The target is a HEAT-like repeat family protein from Lysobacter antibioticus.

Target sequence: MGPFRDGWTKQDVEAAIARGLPEELLYVPIVIGMDPPDCGWAEAICLSLAGHPDFNVRGNAVLGLGHLARTCRRLDLVAAVPAIAAALRDDNAHVRGQADNAADDLLHYLGVRVPGHVP

Starting nanobody, numbered sequentially rather than by an antibody scheme: QVQLVETGGGLVQAGGSLRLSCVASGGKIFLYNMGWFRQAPGKERDFVAGIDNNDGDPYYQDSVKGRFTISRDNAKNTVYLQMNSLKPEDTAVYYCKAVSDIGHGGGPIYDVWGRGTLVTVSS

Modelled complex:
């Protein structure tokens, strides 16, 4: 949980995003995906971070979209599916692994198969 | 700014077919991920089908897979939804959506909706 080990608020997450440190940012999608105080807010953050140059940050952002499929039972799939599909083809193995897990969650919880996913 | 207009809705008997069109203006659809959503009375707007801007395979909600086909014609700046084997539960207002692609560096995402077209499937 890193900087969020002892609990967190939306303001704490927004402050971490403003600092922009990858060693903090990689935890953001995990905590907001597991316990979103606002599903739209959490999804927007995960989508924004899914393009991050740091592979830990973008891989965890993609995993966070999968968590939101479970915790929110809805996503903007016209945004989320292409993001996960691109991550399945990422050059980085961590990102590809997180994308595979997220795609499993979209299939299981939302009934949509991400192109390129082998269940 | 891109603007979307849906057409092709109407009244059809169960088992019938309709083809919806979404014509874009003020922008090129090949720059956007495109999708169809629907909203039945008293329900939230639900995903139906999507197609990304990178010629990826279309993707579908399980309940319409095999019956509905999304496609696009970049030359006509139009996205289609072919709806076959229609059921009463497909009755809804159908909306087209365009979403900007996610660039490297995590740039902002914005979206645009059409105004919708009504599809009514009678028993």
């Amino acid at each position: 949980m890193g900087p969020f080990r002892d609990g967190w608020t939306k303001q704490d997450v927004e402050a971490a995003i403003a600092r922009g440190l990858p060693e903090e940012l990689l935890y953001v999608p995990i905590v907001i995906g597991m316990d979103p105080p606002d599903c739209g807010w959490a999804e927007a953050i995960c989508l924004s971070l899914a393009g991050h140059p740091d592979f830990n940050v973008r891989g965890n952002a993609v995993l966070g979209l999968g968590h939101l499929a479970r915790t929110c039972r809805r996503l903007d799939l016209v945004a989320a599916v292409p993001a996960i599909a691109a991550a399945l083809r990422d050059d980085n193995a961590h990102v590809r692994g997180q994308a595979d897990n997220a795609a499993d969650d979209l299939l299981h919880y939302l009934g949509v198969r991400v192109p390129g996913h082998v269940p | 700014q891109v603007q979307l207009v849906e057409t092709g809705g109407g009244l059809v008997q169960a088992g019938g077919s309709l083809r919806l069109s979404c014509v874009a203006s003020g922008g090129k659809i090949f720059l956007y991920n495109m999708g169809w959503f629907r909203q039945a009375p008293g329900k939230e707007r639900d995903f139906v089908a999507g197609i990304d801007n990178n010629d990826g395979d279309p993707y579908y909600q399980d309940s319409v897979k095999g019956r509905f086909t999304i496609s696009r014609d970049n030359a006509k700046n139009t996205v289609y939804l072919q709806m076959n084997s229609l059921k009463p539960e497909d009755t809804a207002v159908y909306y087209c959506k365009a979403v900007s692609d996610i660039g490297h560096g995590g740039g902002p995402i914005y979206d645009v909706w059409g105004r919708g077209t009504l599809v009514t499937v009678s028993s």

All structures and binding effects here are computed predictions, and experiments might show something different.

## Round 1: Positions 101 and 104 in CDR3

Engineered into the starting design, D101->G + H104->K greatly tightens predicted binding. Binder position 101 has no lasting contact with the target before or after, while 104 goes from grazing target G51 to grazing target S48. Over in CDR2, D57 settles against target P115.

These small shifts hardly explain so large a gain. The pair makes CDR3 more positive and probably more flexible, but this round cannot separate the two edits. Both are carried forward.

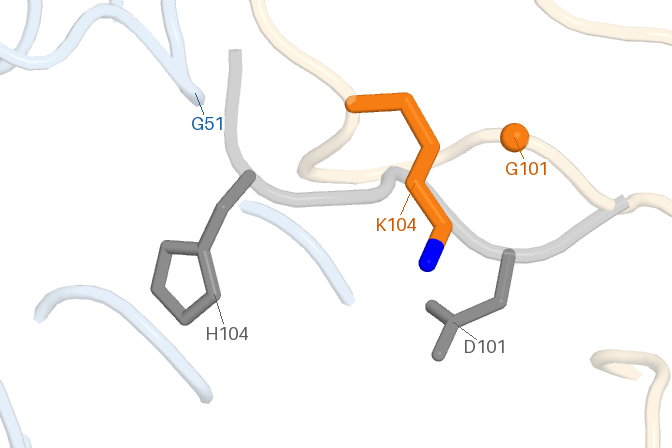
H104->K and D101->G, with old side chains in gray, new ones in orange and target G51 in blue. Throughout, dashed lines are the polar contacts of just the one model drawn; the description keeps to bonds found in a majority of the models.

## Round 2: Positions 54 and 100

The N54->D + S100->G variant's predicted affinity falls far below that of the best design so far. In CDR2, N54 only brushes target R89, whereas D54 forms a salt bridge with it. CDR3 position 100 has no steady partner either way.

Elsewhere, binder D57 leaves target P115, and binder Y59 loses its hydrogen bond to the backbone of target L77. The new bridge may pull CDR2 out of register, or the glycine may loosen CDR3. Neither edit is kept.

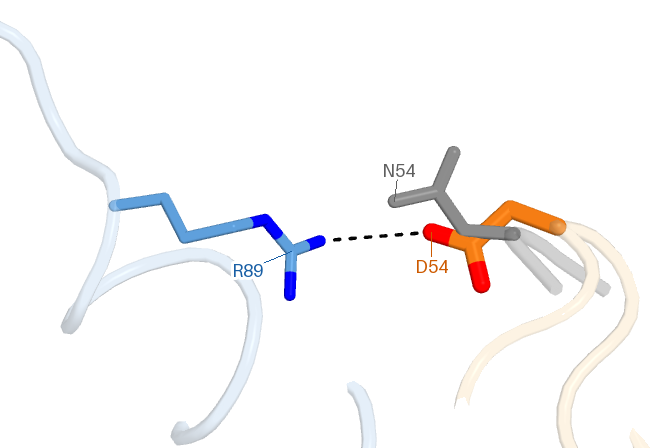
N54->D, shown with target R89.

## Round 3: Position 52 in CDR2

D52->T improves predicted binding. Both side chains rest against target P82, in a helix. A proline ring offers nothing to a carboxylate, so neutral threonine with its methyl group is plausibly the better neighbor.

CDR3 also gains backbone-to-backbone hydrogen bonds, from G107 to target S48 and from G105 to target G51, the latter also seen in the starting design. T52 joins the best design so far.

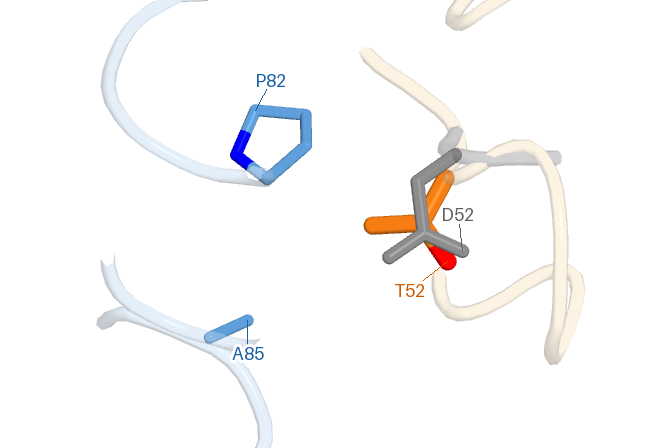
D52->T, shown with target P82 and A85.

## Round 4: Position 55 in CDR2

Under D55->S, the binder's computed affinity hardly moves. Binder D55 forms a salt bridge with target R89, and serine gives that up without finding another partner. The bridge seems to be worth little, as often happens when an ion pair competes with water. The design keeps D55.

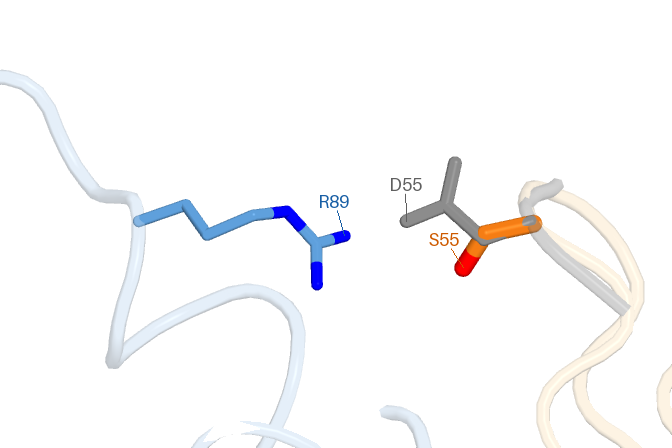
D55->S, shown with target R89.

## Round 5: Position 109 in CDR3

I109->V seems not to matter for modelled binding. Isoleucine lightly touches target L47 and A79, while valine sits against L47. Both are branched and hydrophobic, and this helical patch appears indifferent to the extra carbon. I109 stays.

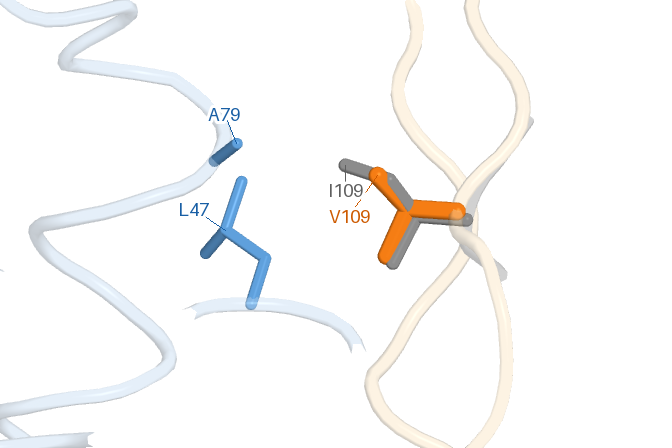
I109->V, shown with target L47 and A79.

## Round 6: Positions 29, 31 and 55

Built into the best design so far, I29->V + L31->S + D55->R tightens predicted binding. The CDR1 positions, 29 and 31, make no persistent target contact in either form. At binder position 55, the salt bridge gives way to an arginine lying against target R89, despite their shared charge.

Arginines can stack their flat guanidinium groups, which may offset the repulsion, and round 4 suggests the bridge was cheap to lose. The CDR1 edits could also help indirectly, so the credit belongs to the set. All three are carried forward.

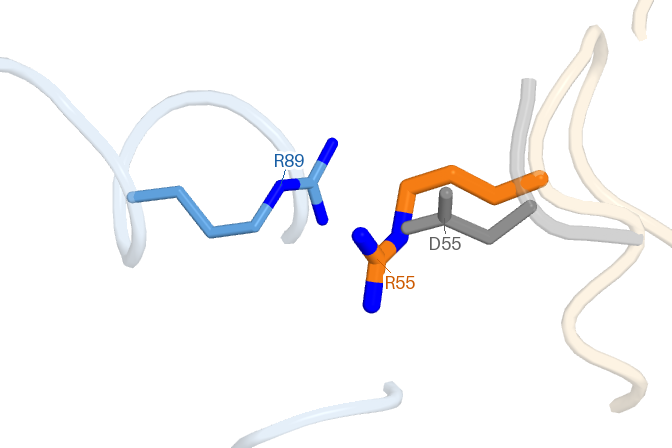
D55->R, shown with target R89.

## Round 7: Positions 59 and 104

The Y59->K + K104->R variant's predicted affinity drops sharply. In CDR2, Y59 hydrogen bonds to the backbone of target L77 and nestles among target L77, V81 and P115. The variant docks differently, with K59 against target P82, and the faint contact of binder 104 shifts from target G51 to A44.

Putting a flexible, charged chain where an aromatic ring covered a nonpolar patch is the likelier culprit, though neither edit is tested alone. Both are dropped.

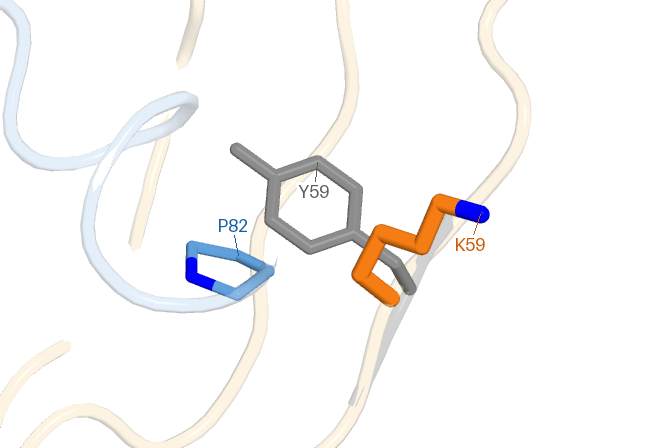
Y59->K with target P82, the old binder laid onto the new pose.

## Round 8: Position 106 in CDR3

G106->P has essentially no effect on predicted binding. Glycine makes a main-chain hydrogen bond with target G51, whereas proline, which has no backbone NH, leans on target H52.

Binder G107 trades its bond with the backbone of target S48 for another hydrogen bond to the same residue. Binder I102 gains target A79, and binder N33 loses target V78. The gains and losses apparently cancel, and G106 stays.

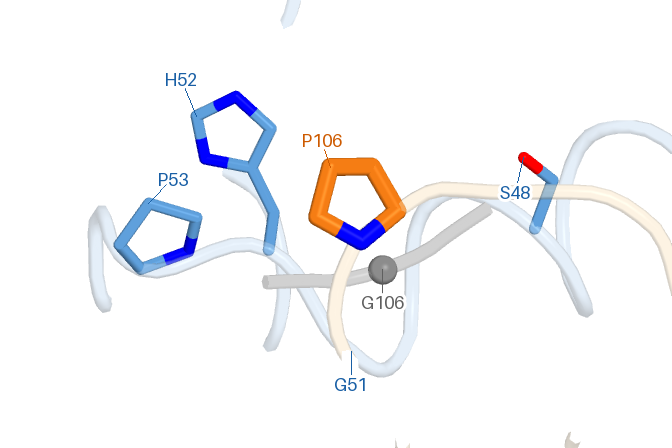
G106->P, shown with target S48, G51, H52 and P53.

## Round 9: Positions 57 and 107

Under D57->N + G107->S, the expected affinity moves downward. Binder N57 lies against target P115 just as the aspartate does. In CDR3, G107's backbone pairing with target S48 dwindles to a glancing contact from serine, although binder G106 picks up a hydrogen bond to S48.

Serine may disfavor a turn that glycine makes easily, or the charge at 57 may matter in a way the contacts do not show. Neither edit is kept.

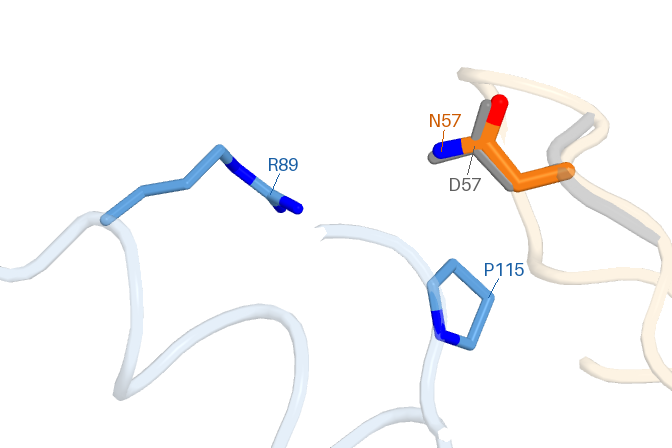
D57->N, shown with target R89 and P115.

## Round 10: Position 57 in CDR2

D57->G seems to hurt modelled binding badly. Aspartate rests on target P115, but glycine holds no contact, and the nanobody adopts a different pose. Since this is a single edit, the loss traces to position 57. Removing the side chain probably costs both the contact and some of the rigidity of CDR2 near Y59. D57 stays.

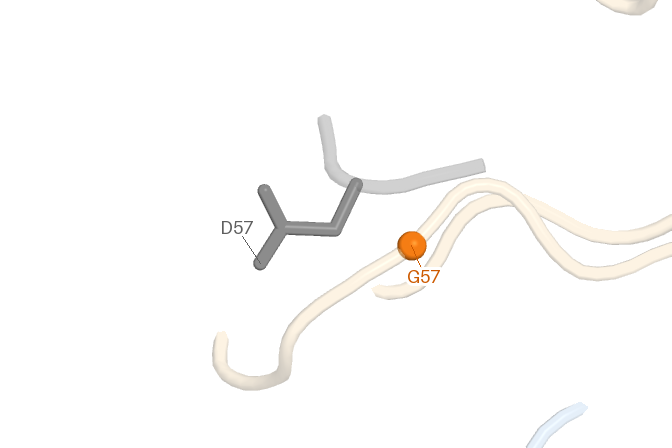
D57->G, with the old binder laid onto the new pose and no target residue near enough to draw.

## Round 11: Position 103 in CDR3

Introduced into the best design so far, G103->F leaves predicted binding about where it was. Glycine and phenylalanine both merely skim target G51. The ring evidently finds no pocket to fill, so there is room for bulk here but no apparent reward. G103 is retained.

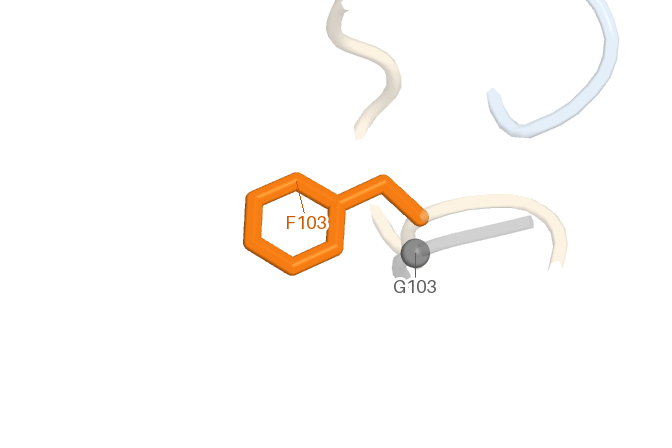
G103->F, with no target residue near enough to draw.

## Round 12: Position 101 in CDR3

The G101->D variant's computed affinity is roughly maintained. This restores the starting residue, and neither form engages the target. That points to H104->K as the likelier source of the gain in round 1, with the caveat that the binder has changed at other positions since. G101 stays.

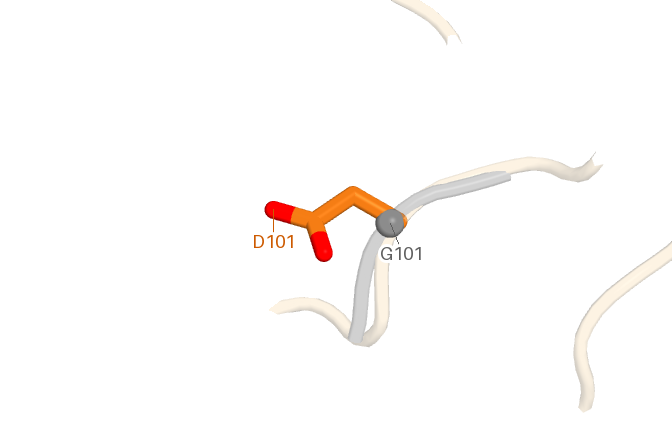
G101->D, with no target residue close enough to show.

## Round 13: Positions 55, 103 and 106

R55->F + G103->Q + G106->D weakens predicted binding. Binder F55 still lies against target R89, now without a like charge, and binder D57 gains a salt bridge to that arginine.

CDR3, however, lets go. Q103 loses the light touch on target G51, D106 loses the backbone bond to it, and the bonds from binder G105 and G107 to target G51 and S48 disappear too. Since position 103 tolerates phenylalanine, aspartate at 106 is a reasonable suspect. Proline is tolerated at 106, so the trouble would be the charge or shape of aspartate more than the absence of glycine. No edit is isolated, and none is kept.

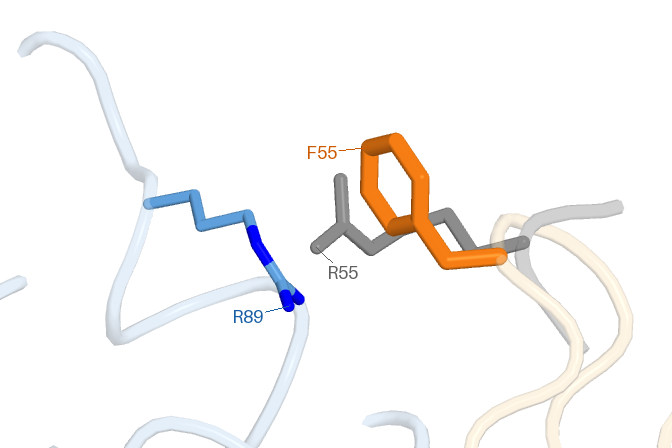
R55->F, shown with target R89.

## Round 14: Positions 33, 57 and 59

Under N33->L + D57->N + Y59->F, predicted affinity falls steeply. In the best design so far, N33 of CDR1 meets target V78 and P82, D57 meets target P115, and Y59 holds target L77, V81 and P115.

The variant moves to another surface: L33 lies against target Q98 and N101, N57 hydrogen bonds to target D100, and F59 meets target H94 and G97. Phenylalanine lacks the hydroxyl that bonds to the target's L77 backbone, which may help unseat the binder, but D57->N also appears in the loss in round 9, and leucine may fit poorly at 33. All three are discarded.

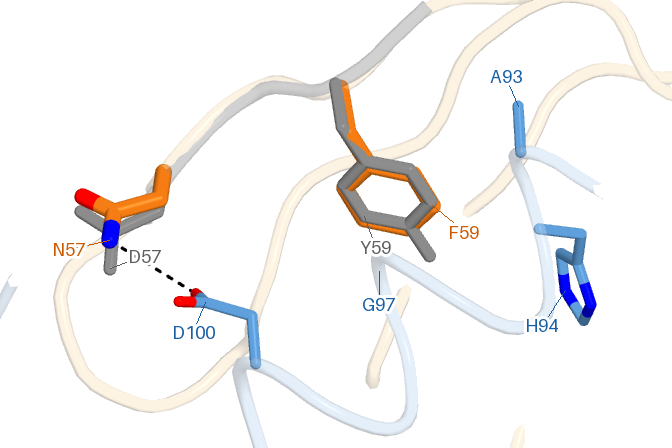
Y59->F and D57->N with target A93, H94, G97 and D100, the old binder laid onto the new pose.

## Round 15: Positions 33, 58 and 104

N33->F + P58->T + K104->Y seems to hurt modelled binding severely. Beforehand, binder N33 sits against target V78 and P82, while P58 and K104 just reach target P115 and G51, respectively. The variant cannot be placed reliably on the target, so there are no new contacts to read.

Phenylalanine might crowd the target helix, losing proline might relax CDR2, or the lysine's charge might be missed. None of these edits is carried forward.

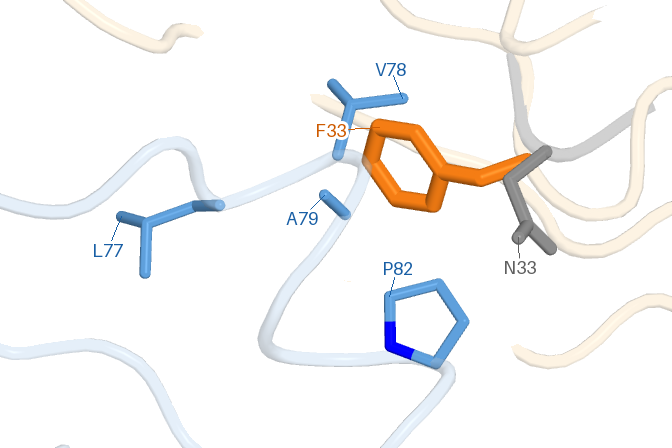
N33->F with target L77, V78, A79 and P82, the variant laid onto the earlier design's pose.

## The resulting design

The best design overall comes from round 6 and carries I29->V + L31->S + D52->T + D55->R + D101->G + H104->K. It is predicted to bind far better than the start, and its interface is modelled with confidence.

Final sequence: QVQLVETGGGLVQAGGSLRLSCVASGGKVFSYNMGWFRQAPGKERDFVAGITNNRGDPYYQDSVKGRFTISRDNAKNTVYLQMNSLKPEDTAVYYCKAVSGIGKGGGPIYDVWGRGTLVTVSS

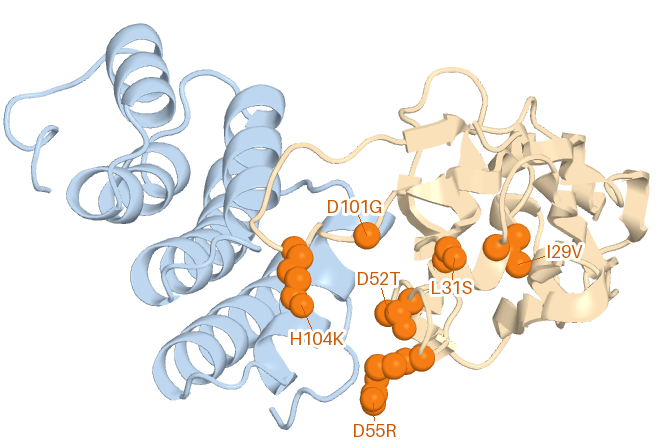
The whole final complex, with the target in pale blue, the binder in pale orange and side chains that differ from the start as orange spheres.

## What this target wants

The predictions favor a binder that covers the nonpolar helix from target L77 to A83, along with nearby V112 and P115. Binder F37, F47, V99 and I102 supply hydrophobic side chains, with a compact asparagine at 33, and threonine does better than aspartate at 52. Tyrosine at 59 offers both a ring and a hydrogen bond, and aspartate at 57 is worth keeping against target P115.

Around this core, binder E44 and D46 pair with target R74, and binder K97 with target D76, though no edit tests them. The binder's glycines at 105 to 107 bond to the backbone of target S48 and G51, with proline tolerated at 106. Either isoleucine or valine serves at 109. Lysine at 104 and arginine at 55 belong to favored combinations, without being proven individually.

The predictions argue against glycine at 57 and, less directly, against replacing Y59, enlarging N33 or disrupting the CDR3 backbone bonds. They show no benefit from chasing salt bridges to target R89: losing one costs little, and gaining one does not rescue a design that gives up backbone hydrogen bonds elsewhere.